# A nanobody on the surface of a DUF1905 protein

The surface that this nanobody covered belongs to a bacterial DUF1905 domain-containing protein. It is a patch of β-strands with exposed aromatic and aliphatic side chains, bordered by loops and a helix that carry charges. Every structure and every change in binding described here was predicted by computer, and none was measured.

Target sequence: MSQIGVNFKPGDKVIWWKRIPGGDYVYPVAAVVIALTAKRIKIQGDDDGEIVIRFVPPESLQKRESI

Starting nanobody: EVQLQASGGGLVQAGGSLRLSCAASGRTSDIIMIAWFRQAPGKEREFVTAIPWIRPITSYTDSVKGRFTISRDNAKNTVYLEMNSLKPEDTAVYYCATLLLRDLLLFRPRNPPYYWGQGTQVTVSS

A model of the two together, with the target as the first chain:
Amino acid sequence: MSQIGVNFKPGDKVIWWKRIPGGDYVYPVAAVVIALTAKRIKIQGDDDGEIVIRFVPPESLQKRESI
Amino acid sequence: EVQLQASGGGLVQAGGSLRLSCAASGRTSDIIMIAWFRQAPGKEREFVTAIPWIRPITSYTDSVKGRFTISRDNAKNTVYLEMNSLKPEDTAVYYCATLLLRDLLLFRPRNPPYYWGQGTQVTVSS
Repeated sequence: MSQIGVNFKPGDKVIWWKRIPGGDYVYPVAAVVIALTAKRIKIQGDDDGEIVIRFVPPESLQKRESI
Repeated sequence: EVQLQASGGGLVQAGGSLRLSCAASGRTSDIIMIAWFRQAPGKEREFVTAIPWIRPITSYTDSVKGRFTISRDNAKNTVYLEMNSLKPEDTAVYYCATLLLRDLLLFRPRNPPYYWGQGTQVTVSS
């Protein structure tokens, strides 16, 4: 069950499944889509209390309902 | 509310295999991730592996990579942990835990707001 090919748009609320180096731990970051690029999605998220801007692959994102 | 039941533990010889199940019930539509933890006697609970409810992304702690496989069956609301090449150091009570969508904004890696199920004992003899 894959979300590859799901269209994202600016304003979409998403979960960014972030990988943590060294532990191979993937944890959720609540984020919002800011923009699309050719290969990546620009997001802004709250990563452990820090607001971050990242360019991530679409397969690391999952649309979420409003919360 | 959401309830988790871990099962499938038992006694096995070193090198053997077990398959654990984590069955979810109640308000399962709110689940975004299931994780397995384990706690050996006298030790702190440690992360083993996790799987998002929808995405095919998995993670494993180093000590179990290549030996354990996490999977899910969404029709049965159940996550499985297949444990192969078991070692005595895998002896522990195994717990499944969930992160719910409504708690996503509270997530902090040092104190994640998991809901916990009851555990299942795994004992690996040498």

Residues are numbered sequentially along each chain, without an antibody numbering scheme. Each mutant was compared with the working design, the best one up to that point. Mutations were always in the binder, and residues of the target are marked as such.

## The strand face around target Trp17

The first mutant changed Ile32 to Leu in CDR1, Pro52 to Ala in CDR2 and Leu101 to Tyr in CDR3. The old residues had touched target Ile15, Trp17 and Ile67, respectively. These mutations rendered the binder more potent in predicted binding, and this became the working design.

Leu32 lay against target Trp17 and Pro28, Ala52 stayed on target Trp17, and Tyr101 reached target Ile15 and Arg64. The binder's Thr58 backbone gained a hydrogen bond to target Arg19, and Ser59 one to the target Val26 backbone, although Lys65 lost its salt bridge with target Asp24. A closer fit on the strands may have helped, but no single mutation could be credited.

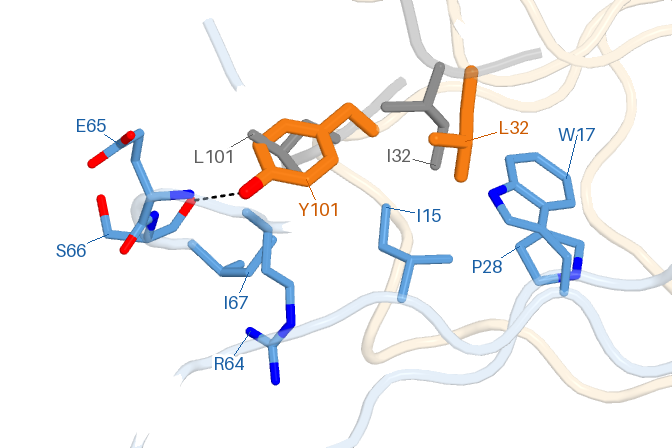
Leu101 to Tyr and Ile32 to Leu, with old side chains gray, new ones orange, and target residues including Ile15, Trp17, Pro28 and Arg64 blue. Dashes in these pictures mark polar contacts in a single prediction; a bond that most other predictions lack is treated as absent in the text.

Next came Arg55 to Tyr in CDR2, with Leu105 to Thr and Tyr114 to Asp in CDR3. Arg55 had hydrogen-bonded to the backbone of target Glu59 and Leu61 and rested on target Gln62, while the other two only grazed target Ala30 and Tyr25. Within the binder, these changes greatly decreased predicted affinity. Tyr55 kept the Gln62 contact without the hydrogen bonds, and the Thr58 bond also vanished. Arginine offers several donors to backbone carbonyls, which tyrosine probably could not replace.

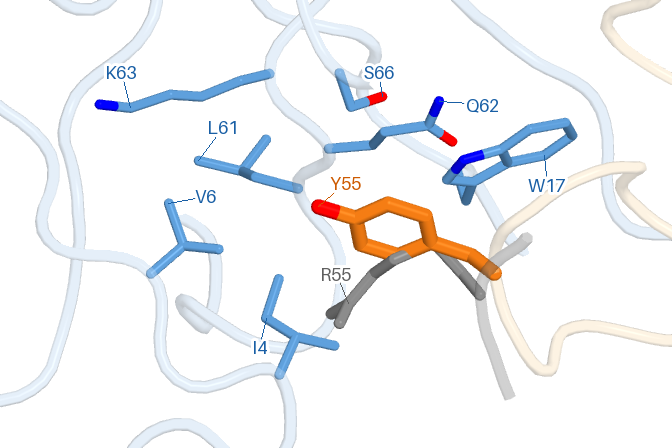
Arg55 to Tyr beside target Trp17, Leu61 and Gln62.

Another mutant combined Ala52 to Met, Leu104 to Met and Pro109 to Trp. Ala52 had touched target Trp17. In CDR3, Leu104 had covered target Ile15, Pro28, Ala30 and Ile67, and Pro109 had met target Tyr27 and Asp48. After these mutations, computed affinity was far lower. No reliable binding arrangement emerged, so crowding and the loss of proline's stiffness were only possible explanations.

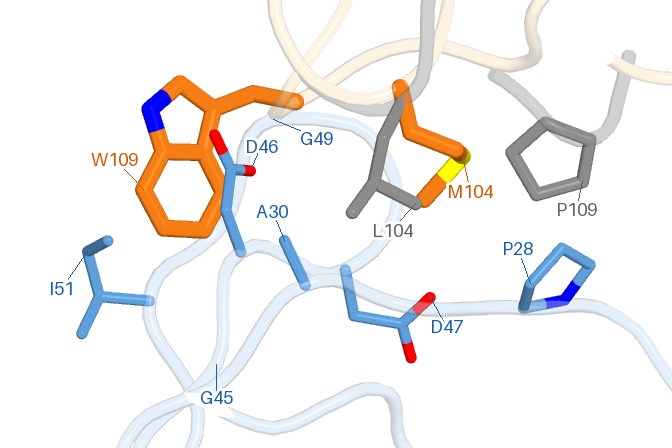
Pro109 to Trp and Leu104 to Met, overlaid on the working design's pose near target Pro28, Ala30 and Asp46.

Leu32 to Glu, Arg55 to Leu and Leu99 to Ala followed. Leu32 had sat on target Trp17 and Pro28, Arg55 had held the target backbone, and Leu99 in CDR3 had brushed target Pro28. In terms of predicted binding, this was a large step backward, and the binder's placement became uncertain. A carboxylate on a nonpolar patch would be costly to strip of water, and leucine's side chain cannot donate hydrogen bonds.

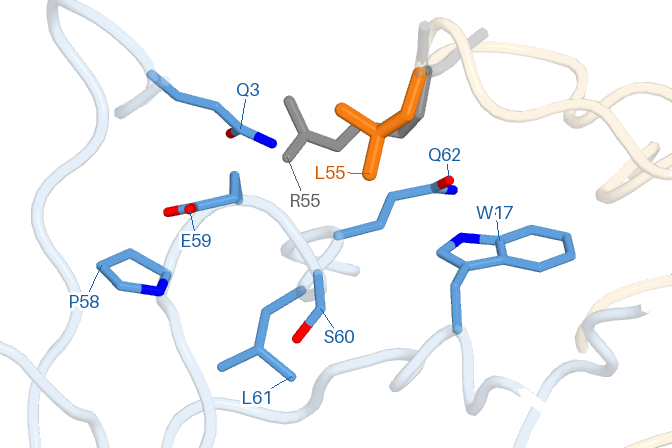
Arg55 to Leu near target Glu59, Leu61 and Gln62.

The next mutant carried Ala52 to Val, Tyr101 to Trp and Arg108 to Phe. Ala52 had contacted target Trp17, Tyr101 target Ile15 and Arg64, and Arg108 in CDR3 had skimmed target Asp48 and Gly49. These substitutions in the binder sharply weakened modelled binding and left no trustworthy pose. Position 52 may have had little spare room, and phenylalanine offered no charge to the acidic loop.

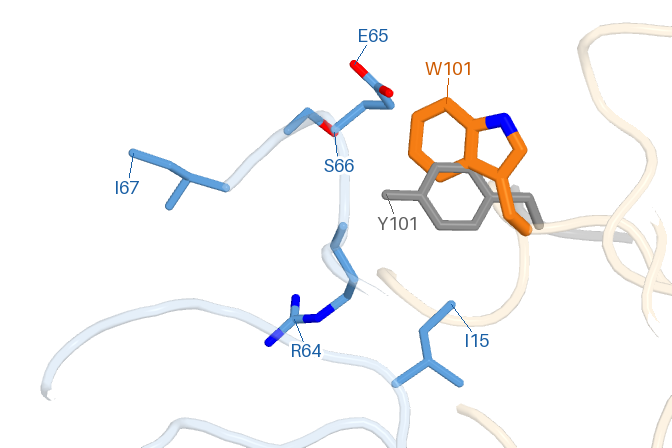
Tyr101 to Trp near target Ile15, Arg64 and Ile67.

Met33 to Leu in CDR1 was then paired with Ala50 to Val in CDR2 and Leu105 to Lys. Met33 had rested on target Trp17, Ala50 had made no lasting contact, and Leu105 had grazed target Ala30. The mutations rendered the binder more potent in the prediction, and all three were carried forward.

Leu33 touched target Pro28 as well as Trp17. Val50 just reached target Val26, and Lys105 brushed target Ala30 and Arg64. The binder's Lys65 also regained its salt bridge with target Asp24. Fuller nonpolar coverage of the strands was a plausible reason for the gain.

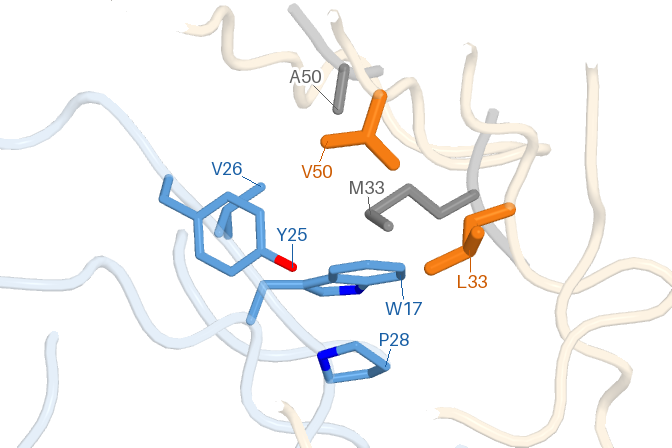
Met33 to Leu and Ala50 to Val with target Trp17, Tyr25, Val26 and Pro28.

The following mutant changed Leu33 to Lys, Arg102 to Lys in CDR3 and Lys105 to Ser. Leu33 had covered target Trp17 and Pro28, Arg102 had no steady partner, and Lys105 had lightly met target Ala30 and Arg64. These changes decreased predicted affinity substantially, and no dependable pose was found. The likeliest cause was the charge at position 33, where leucine had been shielding a nonpolar surface.

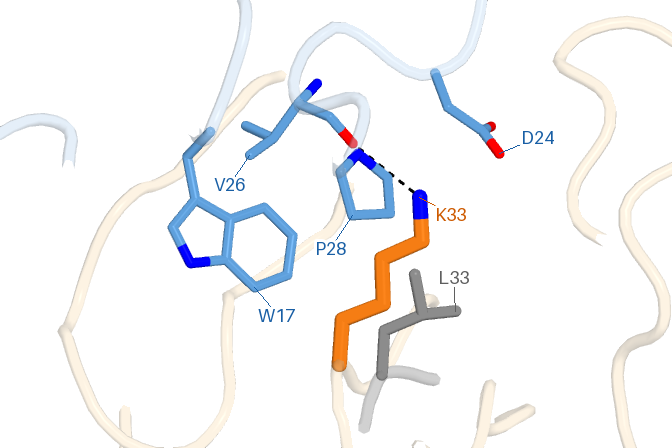
Leu33 to Lys near target Trp17, Val26 and Pro28.

## Target Ile67 and the Asp24 loop

Three CDR3 mutations came together: Leu99 to Ile, Tyr101 to Ile and Arg110 to Ser. Leu99 had touched target Pro28, Tyr101 had lain on target Ile15 and hydrogen-bonded to target Gln62, and Arg110 had no stable contact. After these mutations, predicted affinity was higher, and the mutant became the working design.

Ile101 settled against target Ile67, a natural aliphatic pairing, while Ile99 and Ser110 had no steady partners. Several contacts disappeared, including that of the binder's Leu32 with target Ile15, so the contacts did not readily explain the gain.

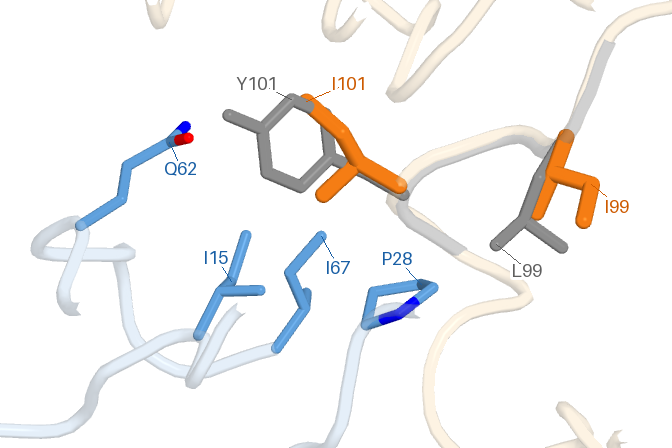
Tyr101 to Ile and Leu99 to Ile with target Ile15, Pro28, Gln62 and Ile67.

Ile54 to Arg and Ser59 to Trp, both in CDR2, were tried with Ile101 to Tyr. Ile54 had grazed target Gln62, and Ile101 had touched target Ile67. Ser59 had lain on target Tyr25 and Val26 while hydrogen-bonding to the target Asp24 backbone. For predicted binding, this was a major step back from the working design.

Arg54 still only grazed target Gln62, and Tyr101 returned to target Ile15 and Gln62. Trp59 kept serine's contacts and added packing against target Arg19 and Asp24, but Thr58 lost its bond to target Arg19. The bulky ring may have disturbed the fit along this loop.

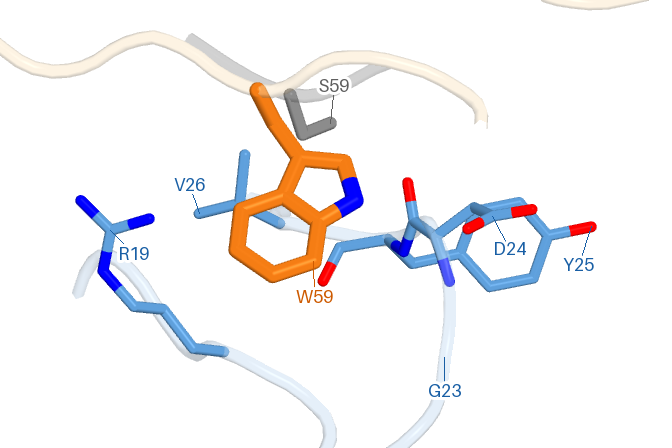
Ser59 to Trp beside target Arg19, Asp24, Tyr25 and Val26.

Ser59 to Trp and Ile101 to Tyr appeared again, now with Ser110 to Gly. The first two sites had faced the target's Asp24 loop and Ile67, while Ser110 had no steady partner. This set greatly weakened computed binding. Trp59 kept the backbone hydrogen bond, Gly110 made no lasting contact, and Tyr101 met target Ile15, Arg64 and the Glu65 backbone. No loss of the Thr58 bond appeared here, so that could not be the whole explanation.

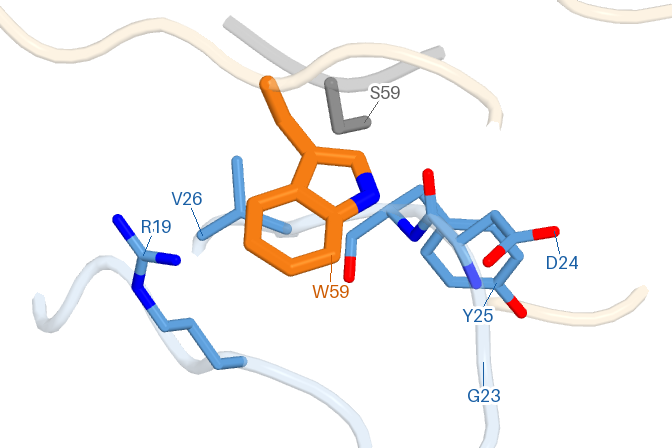
Ser59 to Trp with the target loop from Gly23 to Val26.

The same pair, Ser59 to Trp and Ile101 to Tyr at the target's Asp24 loop and Ile67, was then joined by Ile99 to Val, at a site without steady contact. The combination rendered the binder less potent in the model, though the drop was smaller. Trp59 again lay along the loop, Val99 stayed clear, and the Thr58 bond was lost. Tyr101 now touched target Ile67 as well, which may have softened the loss. Since Tyr101 had served in earlier working designs, suspicion leaned toward Trp59, but the two were not separated.

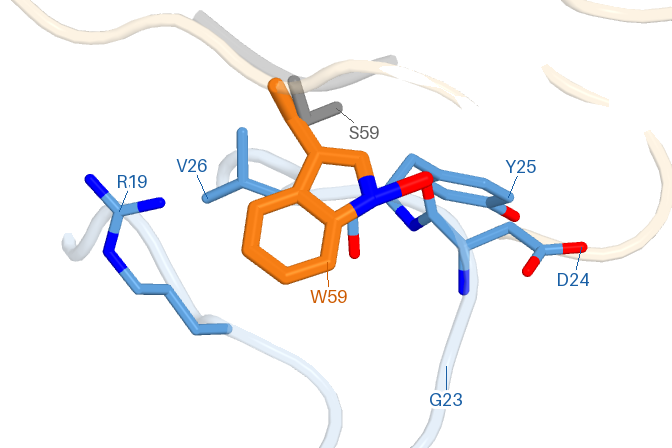
Ser59 to Trp near target Arg19, Asp24 and Tyr25.

## From the strands to target Glu59 and Asp48

Leu32 to Arg, Ile54 to Lys and Arg102 to Phe were tested together. Leu32 had covered target Trp17 and Pro28, while the others had only brushed target Gln62 and Ile67. Within the binder, these changes strongly decreased expected affinity and left its position unresolved. As with the earlier glutamate, a charge at position 32 probably suited the nonpolar patch poorly.

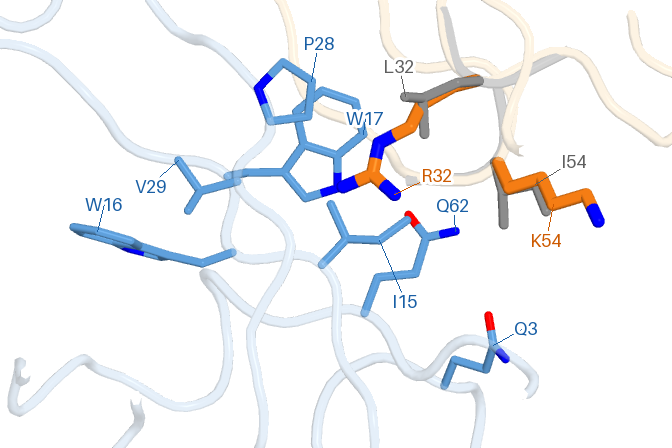
Leu32 to Arg and Ile54 to Lys, overlaid on the working design's pose near target Trp17, Pro28 and Gln62.

The next mutant had Arg55 to Leu, Ile57 to Met in CDR2 and Arg108 to Lys. Arg55 had bonded to the target Glu59 backbone, Ile57 had lain on target Trp17 and Val26, and Arg108 had formed a salt bridge with target Asp48. Afterward, predicted affinity was much lower. Leu55 touched only target Gln62, Met57 traded target Val26 for Ser60, and Lys108 hardly reached target Asp48. Some packing was gained elsewhere, but it apparently could not make up for the lost polar anchors.

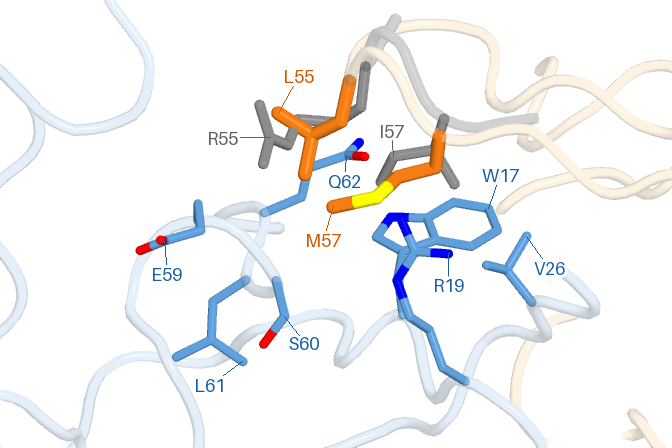
Arg55 to Leu and Ile57 to Met with target Trp17, Val26, Glu59 and Gln62.

Leu33 to Phe, Ile57 to Thr and Leu104 to Asp altered side chains that had together covered target Ile15, Trp17, Val26, Pro28 and Ala30. In modelled binding, this was a long step backward, with no credible pose. Aspartate at position 104 would have faced nonpolar neighbors, and threonine would have offered less hydrophobic surface, though neither was tested alone.

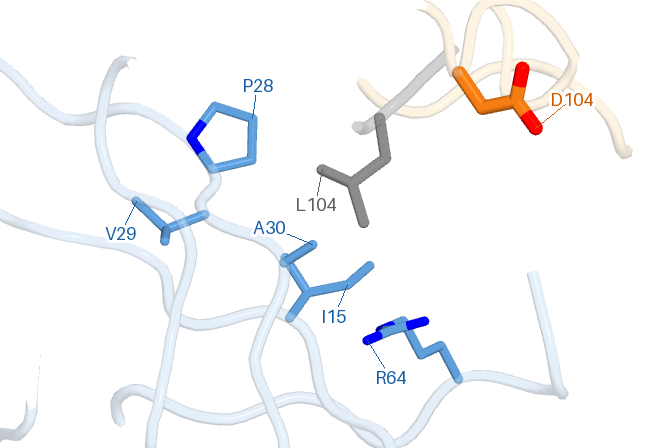
Leu104 to Asp, overlaid on the working design's pose near target Ile15, Pro28 and Ala30.

Ala52 to Trp, Arg55 to Met and Ile101 to Trp replaced residues that had met target Trp17, the Glu59 backbone and Ile67, respectively. These mutations severely weakened predicted binding, and the binder could not be placed with confidence. Every mutant that enlarged Ala52 fared this way, suggesting tight space beside target Trp17.

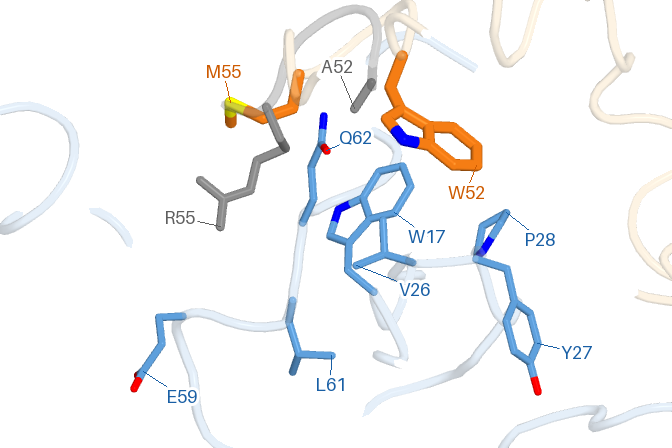
Arg55 to Met and Ala52 to Trp near target Trp17, Glu59 and Gln62.

Arg55 to Lys, Ser59 to Trp and Arg108 to Tyr changed the partners of the target's Glu59 backbone, Asp24 loop and Asp48. They rendered the binder far less potent in the calculation. Lys55 bonded to the backbone of target Glu59 and Leu61, so such bonds were not sufficient. Tyr108 touched target Asp48 without a salt bridge, and Trp59 spread along the loop as the Thr58 bond disappeared. Either could have contributed.

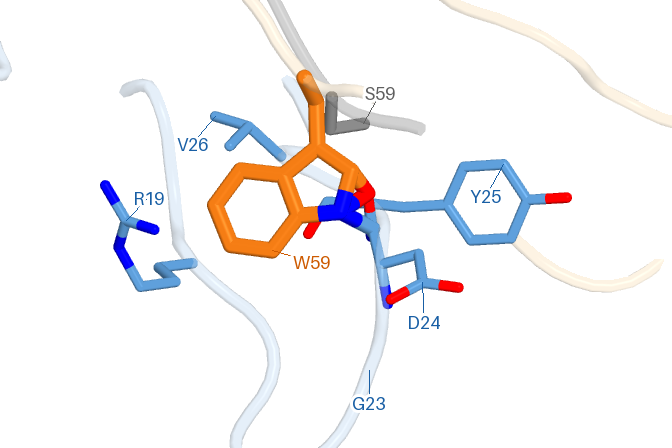
Ser59 to Trp among target Arg19, Gly23, Asp24, Tyr25 and Val26.

## The ring of side chains around target Pro28

Leu32 to Phe and Leu33 to Glu were combined with Phe107 to Ile in CDR3. Both leucines had touched target Trp17 and Pro28, and Phe107 had lain on target Tyr27 and Pro28. These changes greatly decreased predicted affinity and gave no convincing pose. Position 33 had now fared badly with either charge, consistent with a need for a nonpolar side chain.

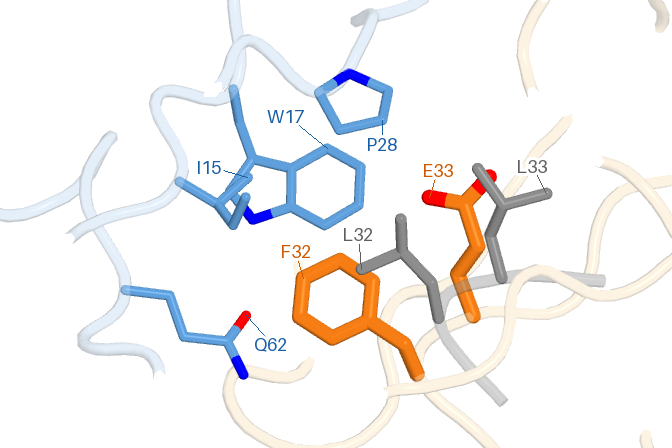
Leu32 to Phe and Leu33 to Glu near target Ile15, Trp17 and Pro28.

Leu32 to Gly, Arg55 to Lys and Phe107 to Tyr replaced residues resting on target Trp17 and Pro28, the Glu59 backbone, and Tyr27 and Pro28, respectively. After these mutations, computed affinity was far lower. Tyr107 kept its partners, but Gly32 had none, and Lys55 touched target Glu59 and Leu61 without hydrogen bonds. Leu33 also slipped off target Pro28, and Leu104 left target Ala30 while reaching Trp17. Removing the side chain at position 32 may have loosened the surrounding packing.

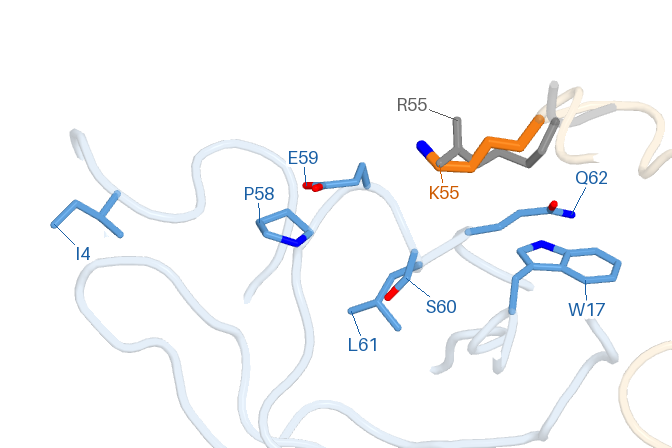
Arg55 to Lys near target Glu59, Leu61 and Gln62.

## The whole interface

The best design overall was the mutant that introduced Ile99, Ile101 and Ser110, while retaining Leu32, Leu33, Val50, Ala52 and Lys105. It was predicted to bind far better than the starting nanobody, with moderate confidence in its interface.

Final nanobody: EVQLQASGGGLVQAGGSLRLSCAASGRTSDILLIAWFRQAPGKEREFVTVIAWIRPITSYTDSVKGRFTISRDNAKNTVYLEMNSLKPEDTAVYYCATILIRDLKLFRPSNPPYYWGQGTQVTVSS

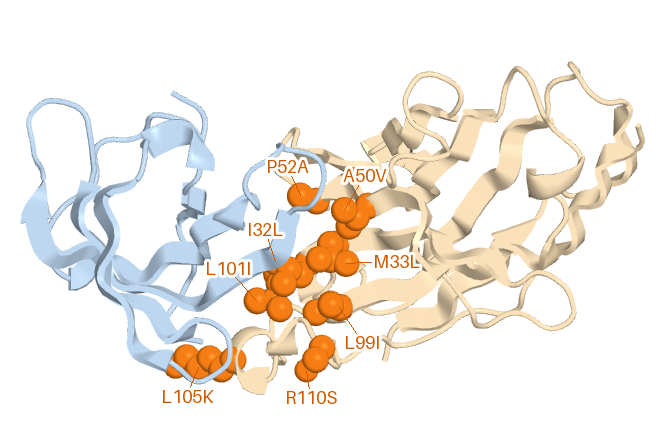
The final complex, with the target pale blue, the binder pale orange and side chains that differ from the start as orange spheres.

The predictions favored a binder that covered the target's nonpolar strands with medium-sized aliphatic side chains: Leu32 and Leu33 on target Trp17 and Pro28, Ile57 on target Trp17 and Val26, and Leu104 on target Ile15, Pro28 and Ala30. A small residue suited position 52. Around this center, Phe107 and Pro109 lay on target Tyr27, framework Phe47 on target Tyr25, and Ile101 on target Ile67.

At the rim, the favored design used Arg55 to bond to the target Glu59 backbone, and Arg108 and Lys65 to pair with target Asp48 and Asp24. The Thr58 backbone bonded to target Arg19, and a small Ser59 to the target Asp24 backbone. Like charges remained close together, with the binder's Asp62 near target Asp24 and Lys105 near target Arg64.

The predictions disfavored mutants with charges at binder positions 32, 33 or 104, larger residues at 52, tryptophan at 59, or any tested replacement for Arg55 or Arg108. Because mutations always came in groups, these preferences are inferences, and they are firmest where the same pattern recurred.